Scientist: The target is the histidine-containing phosphotransfer protein from Salix.

Target sequence: MKRNPNFVEEVVTLFYSDSARFIHNIEQAMISKPNIDYGKLDDYMHQFKGSSSSFGAKKVKKECSQFRECCSAGNIEGCIKTFRQLKLEHATLKRKLETYFQLVKQAGIAERR

Starting binder: GKKELEKIVKKIVEEAIELGGEMDGNKLSFLFGMPFEEALSEEFIIGLKKQIKNLKKAAKDKSYSKEQIKSFKKLIKIYEKELKELIKENKN

Here is the predicted structure of the unmutated complex.
């Protein structure tokens, strides 16, 4: 509890906003079968990887890299599998972060009592 | 009071360990601090300056979209605000 809670929450909220947008854009681009644009998907994942690296989301970053390898190979099945895993890792991280912030908020209330 | 706070702090430590499975350790320590560790203001200030430098480099990387560059710039503003506040506090 040494960090300014507003600072940390602002950083985390920006990551949520960015990652939600990337997931939505990738979902829309993958619905465009059979005309999958691998260049577009790779570009979205390049951006997502940059955001994840800046935040330190290591498992999400790993899935971004694996997805980009599948794009380079034209491997749509690999893209689908990796994107599914990426969404799972993102949801797991988000849940754990939300739990952490709830506990920090509770600690602030308990400290003031 | 104190007993309630100690119980919550223990849960915070446990959740921070769980976050270590999801996050890069250096970023986890930088953003959240290690539970039980008091981050030295000087070390955190050095870390903020390093993150700002890296983000400014990323914001000049033309491989990123305009939207992503705007996001990097928002993050720079958040970090610069925190840095200014910490420098002000250390002068007191």
């Amino acid at each position: 509890m040494k960090r300014n809670p507003n600072f940390v929450e602002e950083v985390v909220t920006l990551f949520y906003s960015d990652s939600a947008r990337f997931i939505h854009n990738i979902e829309q681009a993958m619905i465009s079968k059979p005309n999958i644009d691998y260049g577009k998907l790779d570009d979205y994942m390049h951006q997502f990887k940059g955001s994840s690296s800046s935040f330190g989301a290591k498992k999400v970053k790993k899935e971004c890299s694996q997805f980009r390898e599948c794009c380079s190979a034209g491997n749509i099945e690999g893209c689908i599998k990796t994107f599914r895993q990426l969404k799972l890792e993102h949801a797991t991280l988000k849940r754990k972060l939300e739990t952490y912030f709830q506990l920090v908020k509770q600690a602030g209330i308990a400290e003031r009592r | 009071g104190k007993k309630e706070l100690e119980k919550i702090v223990k849960k915070i430590v446990e959740e921070a360990i769980e976050l270590g499975g999801e996050m890069d350790g250096n970023k986890l320590s930088f953003l959240f601090g290690m539970p039980f560790e008091e981050a030295l203001s000087e070390e955190f200030i050095i870390g903020l300056k390093k993150q700002i430098k890296n983000l400014k480099k990323a914001a000049k990387d033309k491989s990123y979209s305009k939207e992503q560059i705007k996001s990097f710039k928002k993050l720079i503003k958040i970090y610069e605000k925190e840095l200014k506040e910490l420098i002000k506090e250390n002068k007191n």

Colleague: All structures and binding effects here are predicted, not measured.

Scientist: The first mutant combines A39W and S65T. Binder Ala39 grazes target Lys2 and Arg3, and Ser65's backbone hydrogen-bonds to target Gln47. Any binding benefit?

Colleague: None. It's a large predicted liability. Trp39 finds no steady partner, and Thr65 rests against Gln47 without the hydrogen bond. Either replacement could be responsible.

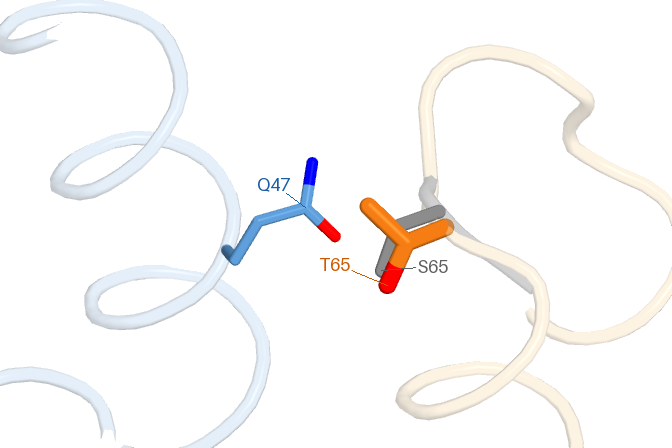
S65T beside target Gln47, with the old side chain gray, the new one orange and target residues blue. These views use one predicted model apiece and draw its polar contacts as dashes; the discussion ignores those that don't recur across predictions.

Scientist: Binder Gly33 just brushes target Arg3. How does G33A alter the interaction?

Colleague: It leaves the modelled interaction essentially unaltered. Ala33 makes no lasting contact, so its methyl probably has little to offer.

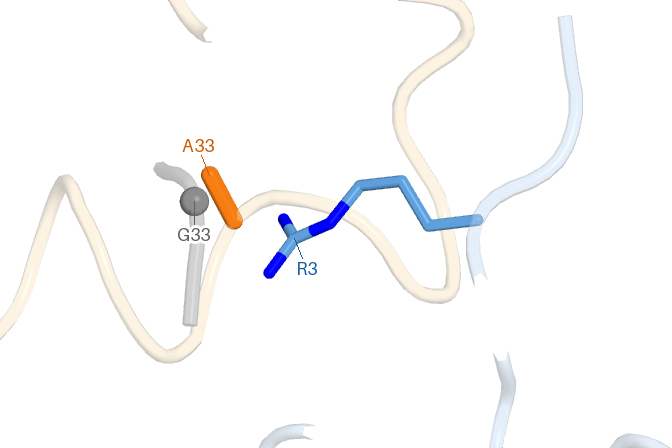
G33A near target Arg3.

Scientist: Binder Glu4 touches target Ala110 and forms a salt bridge with Arg113. E4M with S65T would impair recognition. True?

Colleague: True, predicted recognition suffers greatly. Uncharged Met4 loses the bridge and hardly reaches Ala110, while Thr65 again loses the Gln47 bond. Two large setbacks make threonine suspect, though it never appears alone.

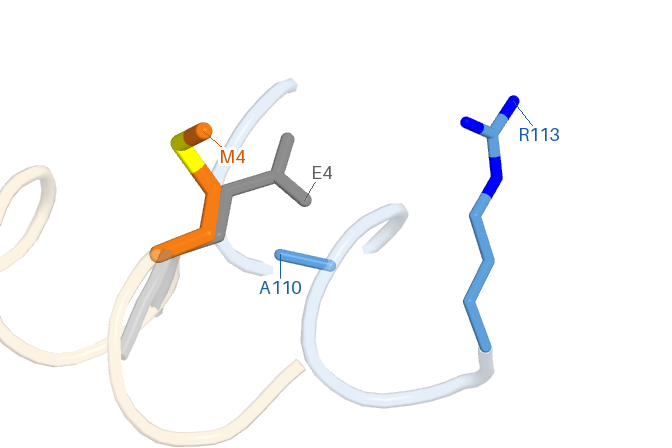
E4M with target Ala110 and Arg113.

Scientist: Binder Ser63 hydrogen-bonds to target His46 and, through its backbone, Gln47. Is binding worse or better with S63R plus E4D?

Colleague: Worse, by prediction. The shorter Asp4 misses Arg113. Arg63 trades both hydrogen bonds for a salt bridge with target Asp42, but nears target Arg68, which may repel it. Both replacements could contribute.

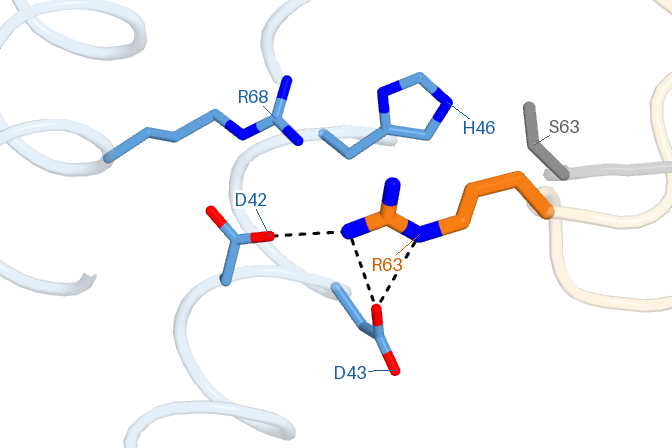
S63R with target Asp42, Asp43, His46 and Arg68.

Scientist: Back to binder Gly33, beside target Arg3. Any benefit from G33S?

Colleague: No predicted benefit, no harm. Ser33 hydrogen-bonds to Arg3, but such a bond may merely replace one with water.

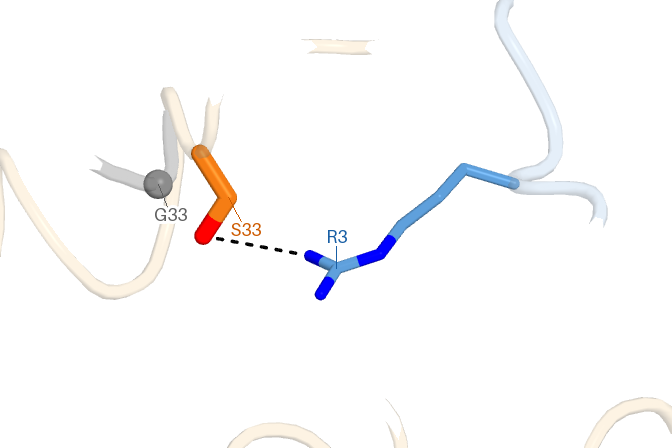
G33S near target Arg3.

Scientist: Binder Ser71 hydrogen-bonds to target Asp18, and Leu75 lies against target Val11 and Leu14. What do S71A and L75V do together?

Colleague: The computed interaction is greatly diminished. Ala71 has no hydroxyl for Asp18, and the shorter Val75 only skims Leu14. The pair probably sacrifices both polar and hydrophobic support.

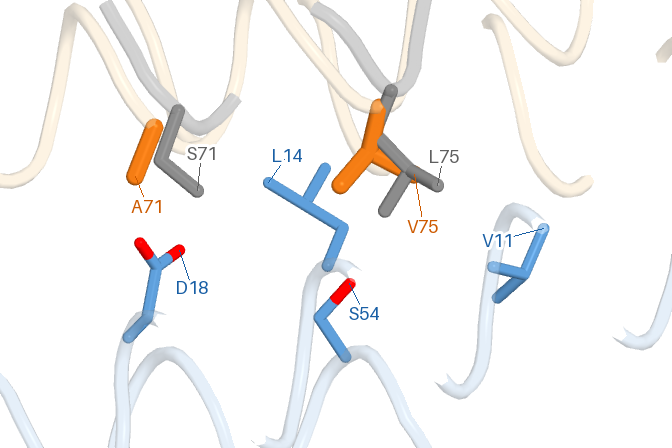
L75V and S71A with target Val11, Leu14, Asp18 and Ser54.

Scientist: Binder Tyr79 covers target Phe7 and Val11. Would Y79N impair recognition?

Colleague: Yes, predicted recognition is impaired. Asn79 keeps Phe7 but loses Val11. A small polar amide is probably a poor cover for this hydrophobic patch.

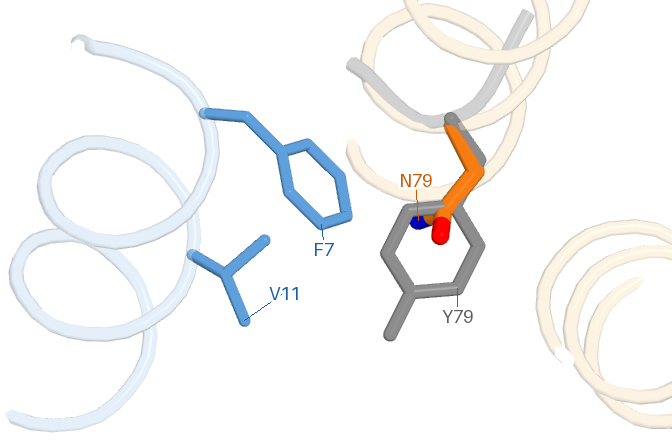
Y79N with target Phe7 and Val11.

Scientist: Binder Leu19 contacts target Lys96, Leu97 and Tyr100, while Tyr64 meets target His46, Gln47 and Gly50. Worse or better with L19W and Y64N?

Colleague: Predicted to be far worse. Trp19 keeps its partners, but Asn64 holds none, and binder Ser63 loses its His46 hydrogen bond. The missing ring may explain this, though tryptophan's bulk could also matter.

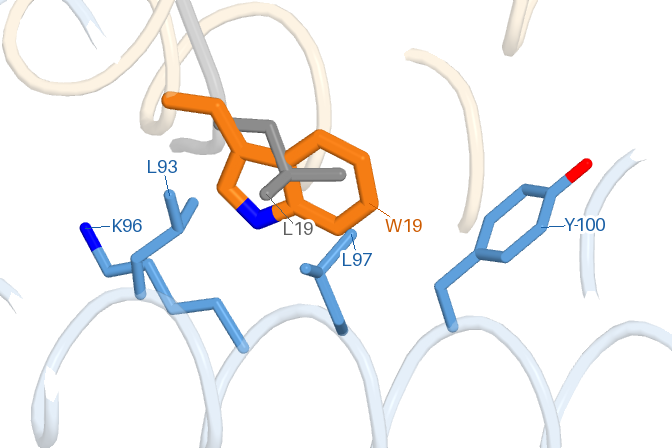
L19W with target Leu93, Lys96, Leu97 and Tyr100.

Scientist: Binder Glu82 hydrogen-bonds to target Asn4 and touches Phe7. Any benefit from E82H, paired with Y64F on the ring by target His46?

Colleague: Neither benefit nor harm is expected. His82 keeps Phe7 but drops the Asn4 bond. Phe64 retains all of tyrosine's partners, suggesting the ring matters more than the hydroxyl.

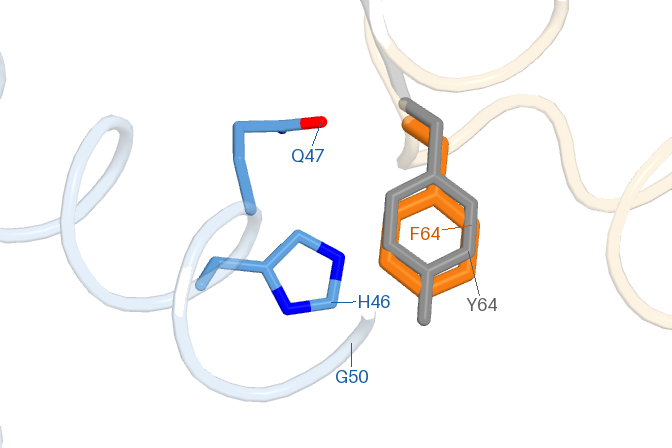
Y64F with target His46, Gln47 and Gly50.

Scientist: Binder Glu67 forms a salt bridge with target Arg21, and Gln68 lightly touches target Phe22, Gln47 and Ser51. How do E67P and Q68A alter things?

Colleague: The modelled interaction is sharply diminished. Pro67 loses Arg21, and Ala68 only brushes Gln47. The lost charge pair is a plausible cause, and proline may disturb the helix, but the replacements aren't separated.

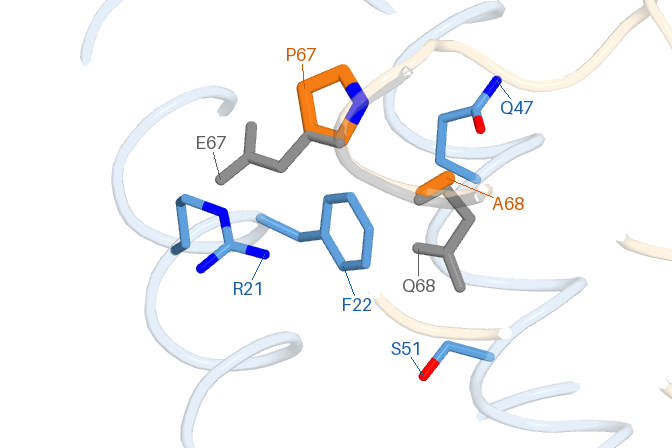
Q68A and E67P with target Arg21, Phe22, Gln47 and Ser51.

Scientist: Binder Phe30 leans on target Phe7, and its backbone hydrogen-bonds to target Arg3. F30L would impair recognition. True?

Colleague: Not true; predicted recognition improves, and this mutant becomes the parent. Leu30 keeps the backbone bond but leaves Phe7. Elsewhere, binder Gln51 replaces Lys27 in bonding to target Ser54's backbone. The smaller side chain may let the binder settle differently, but the contacts don't clearly explain the gain.

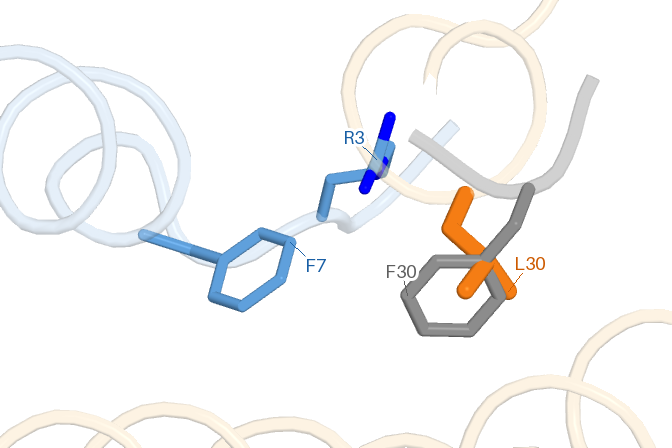
F30L with target Arg3 and Phe7.

Scientist: In this parent, binder Glu15 touches target Thr99, Tyr100 and Leu103, while Glu85 has no stable partner. Worse or better with E15I and E85K?

Colleague: Better, in the prediction, so both replacements join F30L in the parent. Ile15 keeps those neighbors and adds target Lys96, while Lys85 just grazes target Asn4. Binder Ile8 also reaches Leu103. A nonpolar side chain plausibly suits this largely hydrophobic surface better than a carboxylate, though the credit can't be divided.

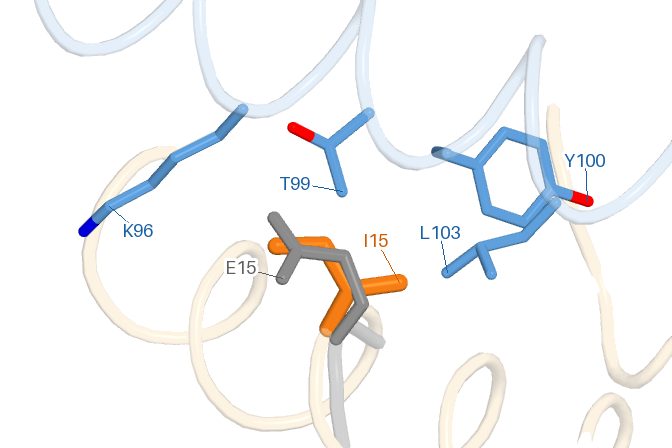
E15I with target Lys96, Thr99, Tyr100 and Leu103.

Scientist: Binder Asp24 sits against target Gly56, hydrogen-bonded backbone to backbone, and Gln51 bonds to target Ser54's backbone. Any benefit from D24A with Q51H?

Colleague: None. It's a predicted liability. Ala24 preserves the Gly56 contacts, while His51 touches Ser54 without bonding. That lost bond may matter, although Asp24 could also help shape its own loop.

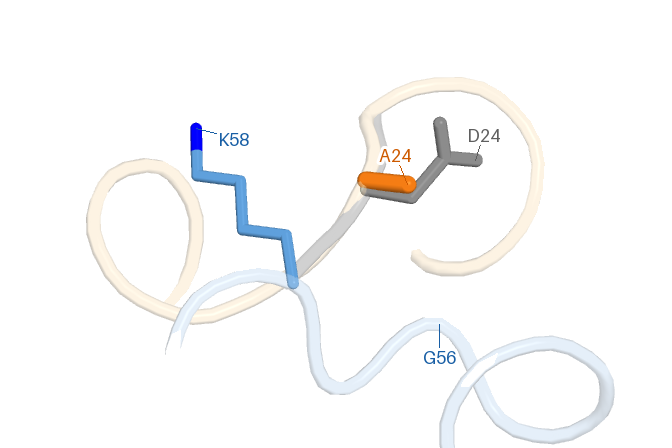
D24A with target Gly56 and Lys58.

Scientist: Binder Pro35 scarcely meets target Met1. What does P35I do to the interaction?

Colleague: The computed interaction is diminished. Ile35 reaches target Tyr100, but binder Phe44 slips off target Arg3, and binder Glu82 sits less snugly against target Asn4. Proline's rigidity may hold this loop in a useful shape.

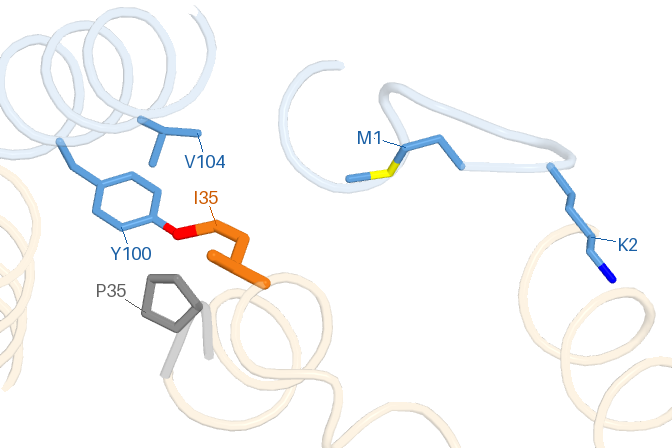
P35I with target Met1, Lys2, Tyr100 and Val104.

Scientist: Binder Ile8 nestles against target Leu103, Gln106 and Ala107, and Ser71 still bonds to target Asp18. Would I8R with S71A impair recognition?

Colleague: Yes, recognition is expected to suffer. Arg8 exchanges that packing for a hydrogen bond to Gln106's backbone, and Ala71 again loses the Asp18 bond. Either loss could account for it.

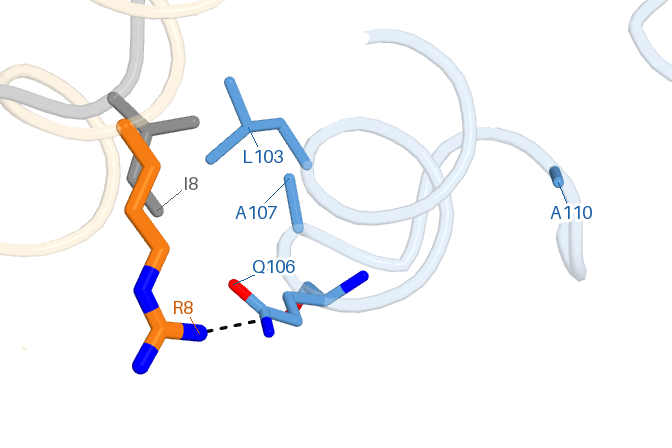
I8R with target Leu103, Gln106, Ala107 and Ala110.

Scientist: Binder Ile15 spans target Lys96, Thr99, Tyr100 and Leu103. Worse or better with I15V?

Colleague: Neither; predicted binding is about unchanged, so Ile15 stays. Val15 retains only Tyr100, suggesting that nonpolar character matters more here than reach.

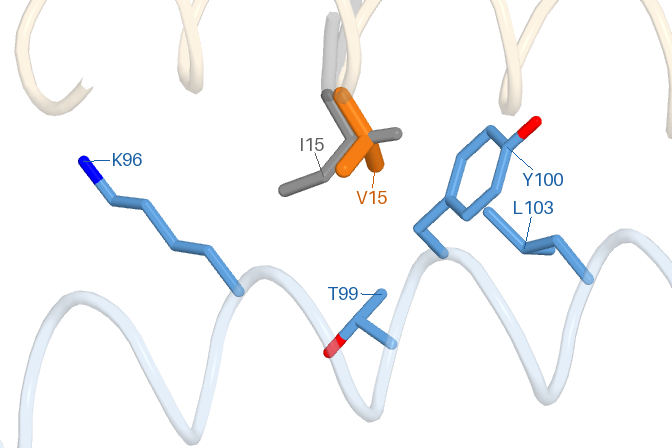
I15V with target Lys96, Thr99, Tyr100 and Leu103.

Scientist: Binder Glu22 forms salt bridges with target Lys59 and Lys96, shares a backbone bond with Lys58, touches Leu93 and lies near the like-charged Glu89. Binder Phe36 skims target Met1. Any benefit from E22D with F36Y?

Colleague: No benefit or harm is predicted. Asp22 loses Leu93 but keeps both bridges and the backbone bond, which probably suffices. Tyr36 makes no steady contact.

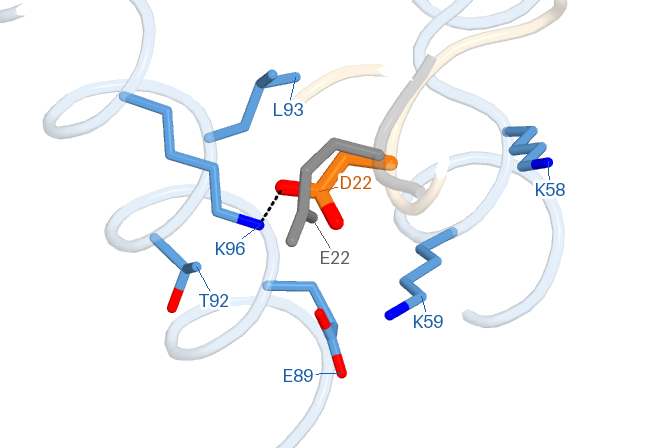
E22D with target Lys58, Lys59, Glu89, Leu93 and Lys96.

Scientist: Binder Ser65 now bonds to target Gln47 through both backbone and side chain. How does S65N alter the interaction?

Colleague: The modelled interaction is much the same. Asn65 lies against Gln47 and keeps the backbone bond, which both threonine mutants lost. That may be the more important bond.

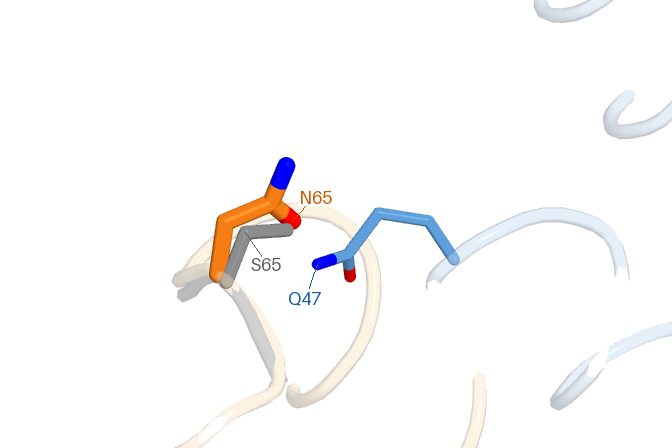
S65N beside target Gln47.

Scientist: Which design is best overall?

Colleague: The parent carrying F30L, E15I and E85K, which has a confidently modelled interface and is predicted to bind better than the start.

Final binder: GKKELEKIVKKIVEIAIELGGEMDGNKLSLLFGMPFEEALSEEFIIGLKKQIKNLKKAAKDKSYSKEQIKSFKKLIKIYEKELKKLIKENKN

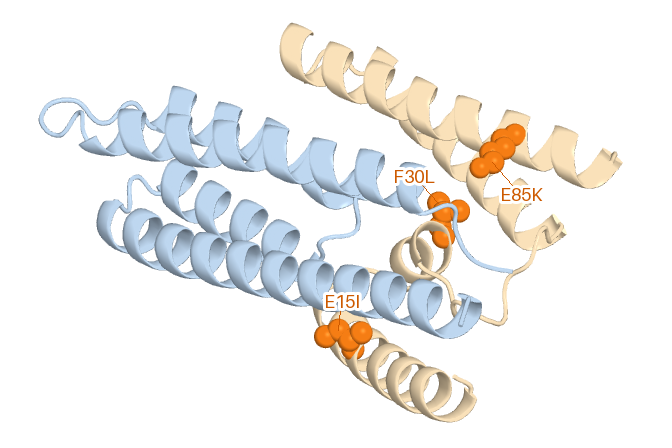
The final complex, with the target pale blue, the binder pale orange and side chains that differ from the start as orange spheres.

Scientist: What does this target want from a binder?

Colleague: The predictions favor hydrophobic cover on two surfaces. Binder Ile8, Ile12, Leu19, Phe32 and isoleucine or valine at 15 line the target helix from Lys96 to Ala107. Binder Leu31, Leu75 and Tyr79 cover target Phe7, Val11 and Leu14. Nearby, leucine is preferred to phenylalanine at binder position 30.

Around these, they favor an acid at binder position 22 for target Lys59 and Lys96, Glu67 for target Arg21, and Ser71 for target Asp18. Target His46 and Gln47 suit binder Ser63, an aromatic ring at 64, and serine or asparagine at 65. Binder Asp24 and Gln51 supply bonds to the target's backbone. Many of these preferences rest on paired replacements or contacts alone, so they are tentative.

The predictions discourage shrinking or adding charge to the hydrophobic contacts, threonine at binder position 65, proline at 67, and exchanging Pro35 for isoleucine. An extra contact alone doesn't assure better predicted binding.